An arginine projects from one of the helices of the kinase binding protein CGI-121 from Thermoplasmata, beside a patch of isoleucine and methionine side chains bordered by charged loops. This surface was the target of a helical minibinder of 71 residues. All structures and all effects on binding were computed, not measured.

Target sequence: MIHVFGANGRVKDMERLISKLSDISSDRKVVIQVMDADMVYSKNHVISAVHHAIRAFRNGTNSTRRLSMEIMLYAAGERQIGNAIRKMGIKEDSERLVFVFVSSLPDIGEASGRLDDNEARRIIADLGFELDDGVIYGNKETLRKFGISDMEIRTVSKDKYEDLILEKVAMVDIIK

Starting binder sequence: MDAVEILRELLELFDKHRGNPKKQRLILKEAERVFDDFMREDPSDVSERERVEAEILIRKFYDYERKNLRR

The predicted pose of the binder on its target:
């Protein structure tokens, strides 16, 4: 089960937020990751990253020992965890966020718990953020911030811009 | 030495070299190496608290880099 949500709100204390997410994840056996909406093109961008990360864990080819970090790696199109956090991670001044919840995977213990849509929405609200999927809207600037060159962007029509990011996600395993 | 302890020491050294971006970039590169190696370790050898703390530490480096250093 994969839930992706956009949210508004200023991150006042990043250390406390990261700690709270870790506590919730451990208590509920649900994987939670949060990303800067500036670097997220679409819900499909995140869903693709989750599918790649789950596949890596199932095949034993995962680069990290936590599914939450593996999702970040693929979402960023990066091979090194630090670089993925630098690109996709929330920042002190972040105000537009993307949350992903992964649950109901009995073969992956950290994501073996159950979590429905309303529970996920409640967790975000209790953390002090306002749900708004409108923060997830990719455009050319999203591609540029993500690190896709103007030359690459010129090679495709606008309706294929998402594919440029999806390709970067897919290429993580190849670029090692 | 514990990777979290190493990251804390690197952050202290990083702060000491404010005004010297060349040295700060070298220290950050070392911190990234330590962090990446740590995150690849077997979970049975690493507590969740240690993982969270390491993540917090590396994000402090990146917050400073974004505001004060150019890549």

In the starting model, this arginine, target R86, formed salt bridges with binder E32 and E65. The binder's second and third helices covered target I18, I81, G82 and I85, and the loop joining them ran past target R65 and R66. Each round modified the parent sequence, meaning the best design so far, and was judged against it.

Round 1 substituted L to P at position 28, E to F at position 55 and K to R at position 60, and predicted affinity decreased. Binder L28 had grazed target R86, E55 had lain at the edge of the hydrophobic patch, and K60 had paired with target E15. The variant could not be placed reliably on the target. Proline may have disrupted the second helix, but its effect was not isolated.

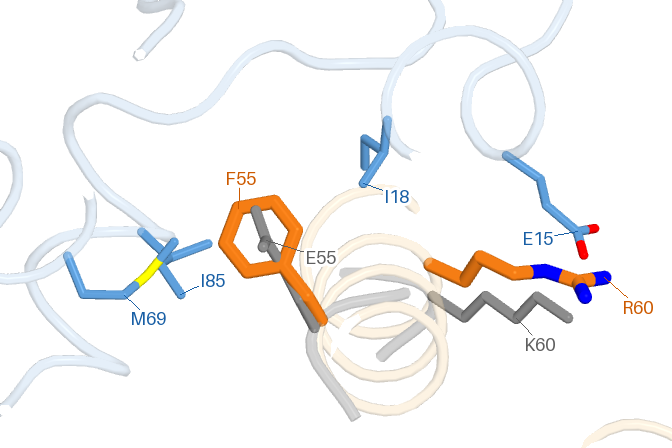
E to F at position 55 and K to R at position 60 near target E15, I18, M69 and I85, with old side chains gray, new ones orange and target residues blue. These views use one predicted model apiece and draw its polar contacts as dashes; the text goes by what most predictions agree on, which may be fewer bonds.

Round 2 changed L to A at position 28, E to K at position 55 and K to L at position 60, giving a far poorer predicted binder. Again the binding mode was uncertain. Leucine could not preserve the salt bridge to target E15, and lysine presumably suited the hydrophobic patch poorly.

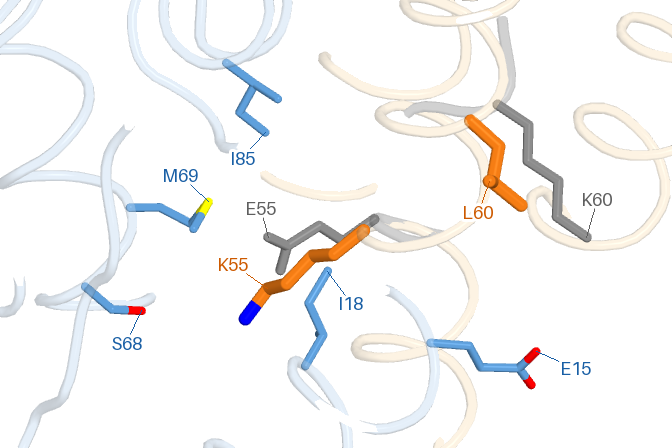
E to K at position 55 and K to L at position 60, with target E15, I18, M69 and I85.

Round 3 combined S to T at position 47, R to L at position 51 and E to V at position 55, and the variant outperformed the parent sequence in silico. Binder R51 had sat close to the like charge of target R66, whereas leucine packed against R65 and R66 without that repulsion. V55 settled against target I18 and M69, which the glutamate had only brushed, while position 47 made no lasting contact either way. Better matching of charge and hydrophobicity probably outweighed the hydrogen bonds lost from binder D36 and R40, though no single substitution could be credited. All three were carried forward.

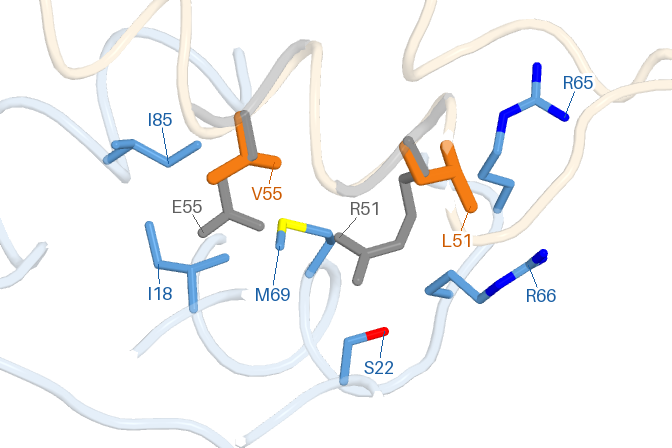
R to L at position 51 and E to V at position 55, with target I18, R65, R66 and M69.

In round 4, E to Y at position 48 sharply decreased predicted affinity. The glutamate had formed a salt bridge with target R66, and no dependable complex emerged with tyrosine, suggesting a need for negative charge or less bulk there.

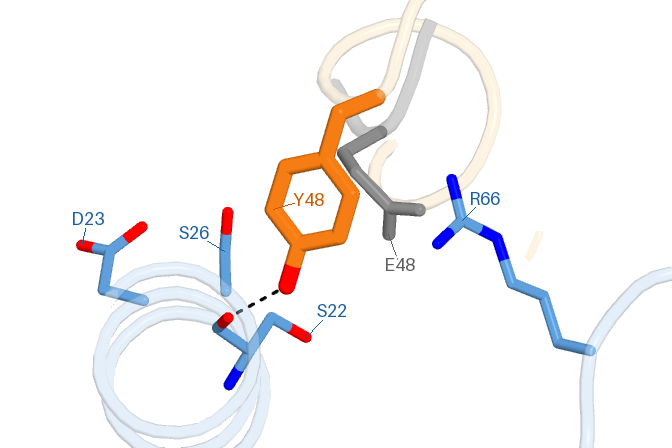
E to Y at position 48, with target S22, D23, S26 and R66.

Round 5 introduced E to R at position 41, E to D at position 48, I to V at position 56 and R to E at position 66; the result was predicted to bind worse. D48 kept the salt bridge to target R66 and added a hydrogen bond to S26. However, binder position 41 lost its backbone hydrogen bond to target R65, V56 no longer packed against I18, and E66 gave up the salt bridge to D93. Any of these losses might have contributed.

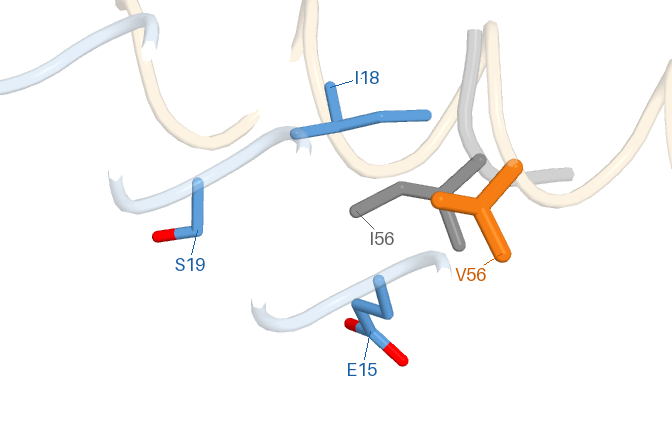
I to V at position 56, with target E15, I18 and S19.

Round 6, R to S at position 59, left predicted affinity essentially unchanged. The arginine had lain across target M14, I18 and I85 and hydrogen-bonded to the backbone of I90; serine retained only M14. New packing of binder I58 on target I85 may have compensated. The parent sequence was kept.

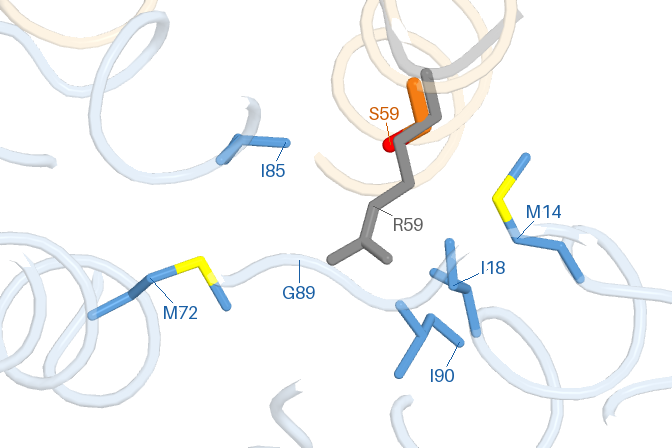
R to S at position 59, with target M14, I18, I85 and I90.

With E to L at position 41, round 7 performed about as well as the parent sequence in silico and was not adopted. The backbone hydrogen bond to target R65 gave way to a glancing contact, so that bond appeared dispensable.

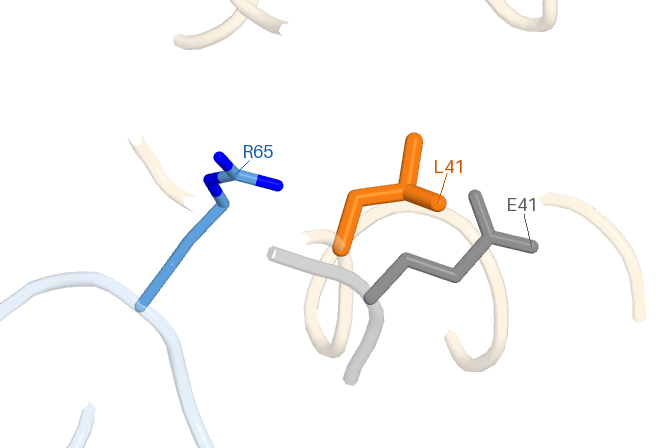
E to L at position 41, beside target R65.

Round 8 substituted I to T at position 56 and underperformed in silico. Isoleucine had packed against target E15 and I18, but threonine, like valine earlier, held only E15. Although binder V52 came to rest on I18, a smaller, more polar residue at position 56 probably covered this surface less well.

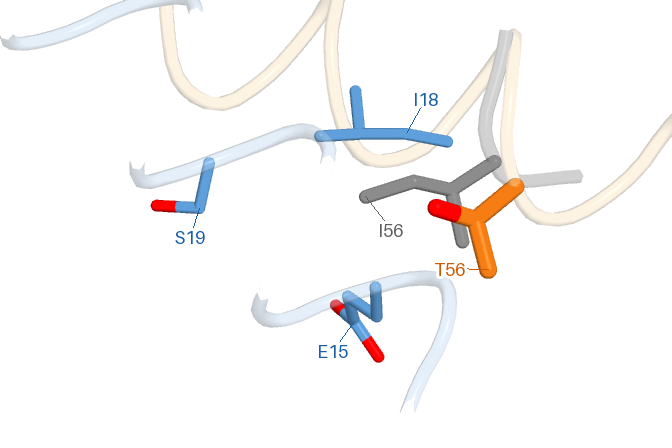
I to T at position 56, with target E15, I18 and S19.

Predicted affinity also decreased with I to L at position 58, in round 9. Both isomers made only marginal contact with target I85, and leucine also grazed G82, which hardly explained the result. Elsewhere, binder F35 lost its packing on G82 and the backbone hydrogen bonds to R65 rearranged, hinting that the altered branching shifted the fit.

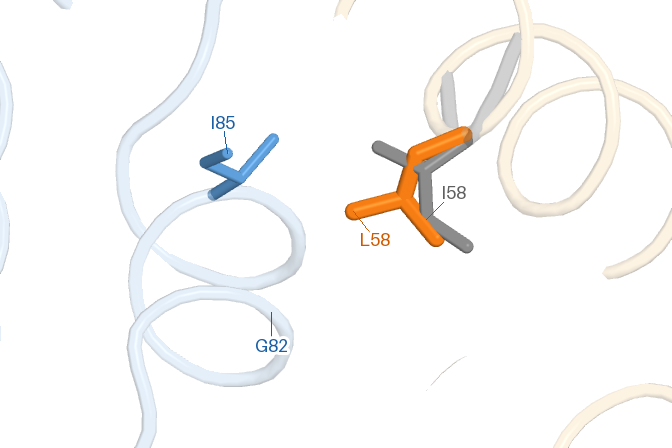
I to L at position 58, with target G82 and I85.

In round 10, R to Q at position 59 was predicted to bind about equally well and was set aside. Glutamine preserved the contacts with target M14 and I85 and the hydrogen bond to the I90 backbone, though not the packing on I18. Together with round 6, this suggested that positive charge was unnecessary here.

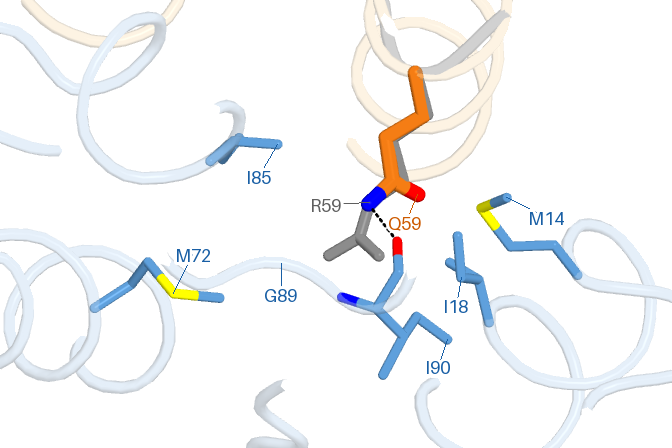
R to Q at position 59, with target M14, I18, I85 and I90.

Round 11 changed D to P at position 42, and predicted affinity increased greatly. The aspartate had scarcely reached target R65. Proline packed against it and accepted a hydrogen bond through its backbone, replacing those from binder F38, M39 and E41. Because proline restricts backbone motion, it may have held the loop in a shape suited to R65. This variant became the parent sequence.

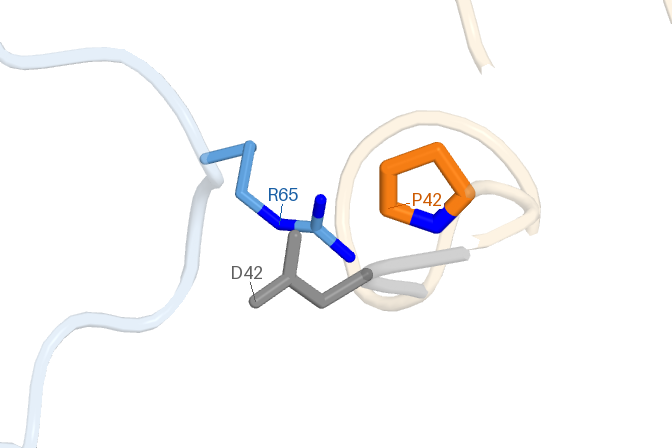
D to P at position 42 beside target R65, with the old binder superimposed on the new pose.

Round 12, Y to H at position 62, produced a much poorer predicted binder. Tyrosine had rested on target G82, I85 and R86 and hydrogen-bonded to the G82 backbone. Histidine still touched I85 and R86 but lost G82 entirely. Glycine leaves the backbone exposed, and the shorter side chain apparently could not reach it.

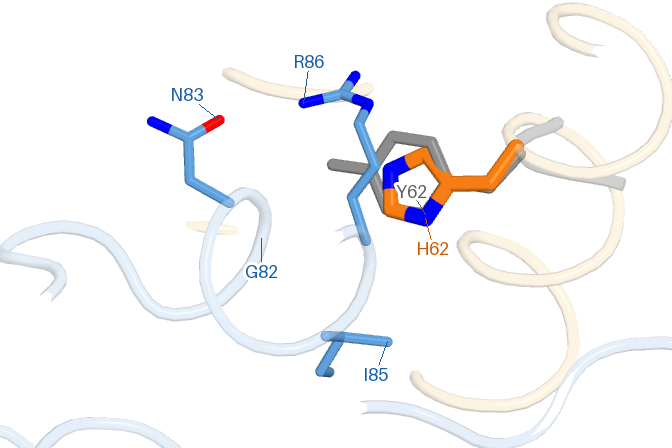
Y to H at position 62, with target G82, I85 and R86.

Round 13 brought together K to F at position 60, E to Q at position 65, R to Y at position 66 and K to E at position 67, and was predicted to bind far worse. The original residues had formed salt bridges with target E15, R86, D93 and E92, respectively. No trustworthy pose was obtained, plausibly because these charges had been removed or reversed together.

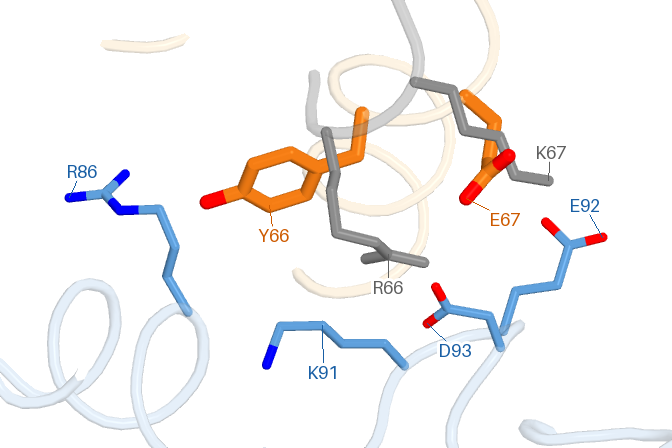
R to Y at position 66 and K to E at position 67, with target R86, K91, E92 and D93.

In round 14, E to K at position 32, E to V at position 65 and K to L at position 67 underperformed by a wide margin in silico. The complex was again poorly defined. Target R86 lost both acidic partners, one to a potentially repulsive lysine, and leucine could not pair with target E92, but these effects were not separable.

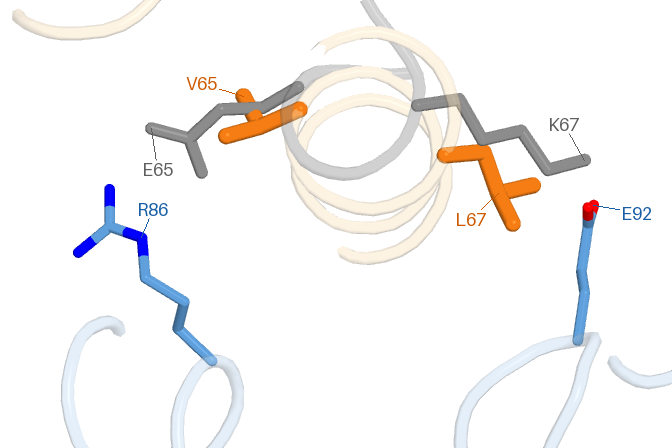
E to V at position 65 and K to L at position 67 near target R86 and E92, with the variant superimposed on the earlier design's pose.

Round 15 substituted I to K at position 6, D to N at position 36, E to D at position 48 and R to S at position 59, yielding a better predicted binder. N36 kept the aspartate's contacts with target Q80 and the G82 backbone and added a hydrogen bond to Q80. D48 maintained the salt bridge to target R66, S59 touched only M14, and binder V55 gained packing on I85. Position 6 remained outside the interface. The new hydrogen bond and packing may have helped, but the source of the gain was not isolated. All four substitutions were kept.

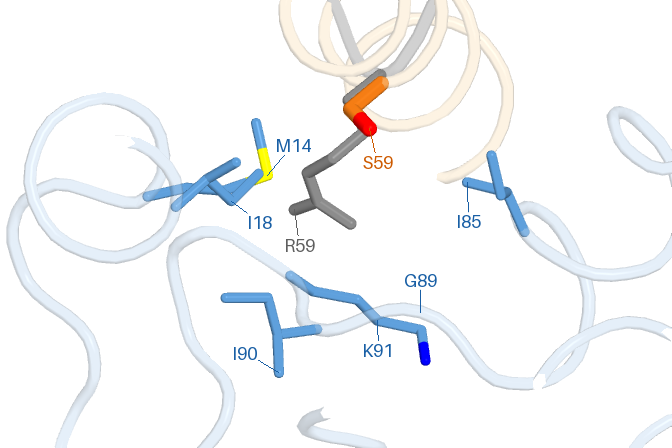
R to S at position 59, with target M14, I18, I85 and I90.

This design, incorporating rounds 3, 11 and 15, was the best overall. It had a confidently modelled interface and was predicted to bind far better than the starting design.

Final binder sequence: MDAVEKLRELLELFDKHRGNPKKQRLILKEAERVFNDFMREPPSDVTDRELVEAVILISKFYDYERKNLRR

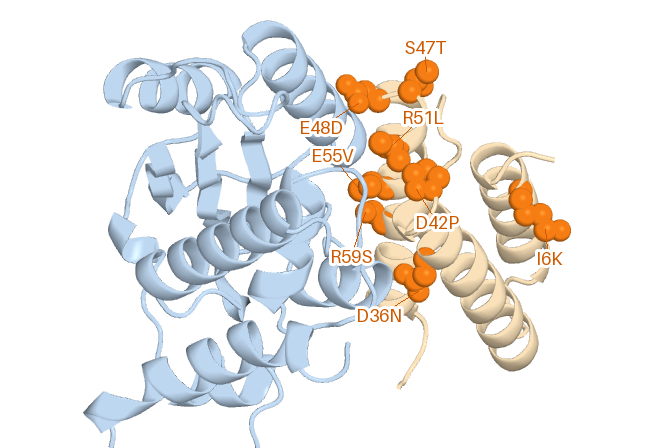
The final complex, with the target pale blue, the binder pale orange and side chains differing from the start shown as orange spheres.

Overall, the predictions favored a hydrophobic center ringed by complementary charges. The clearest preferences were for proline at binder position 42 against target R65, tyrosine at 62 over G82, isoleucine at 56 and 58 by I18 and I85, and an acidic residue at 48 facing R66. Binder F35 and M39 covered target I81 but were never varied. Combined substitutions supported L51 and V55 as compact nonpolar contacts, N36 as a partner for target Q80, E32 and E65 around R86, and K60 opposite E15. Position 41 tolerated leucine, and 59 serine or glutamine. The predictions disfavored shortening the side chains at 56 or 62, placing a bulky neutral residue at 48, and removing several peripheral salt bridges at once.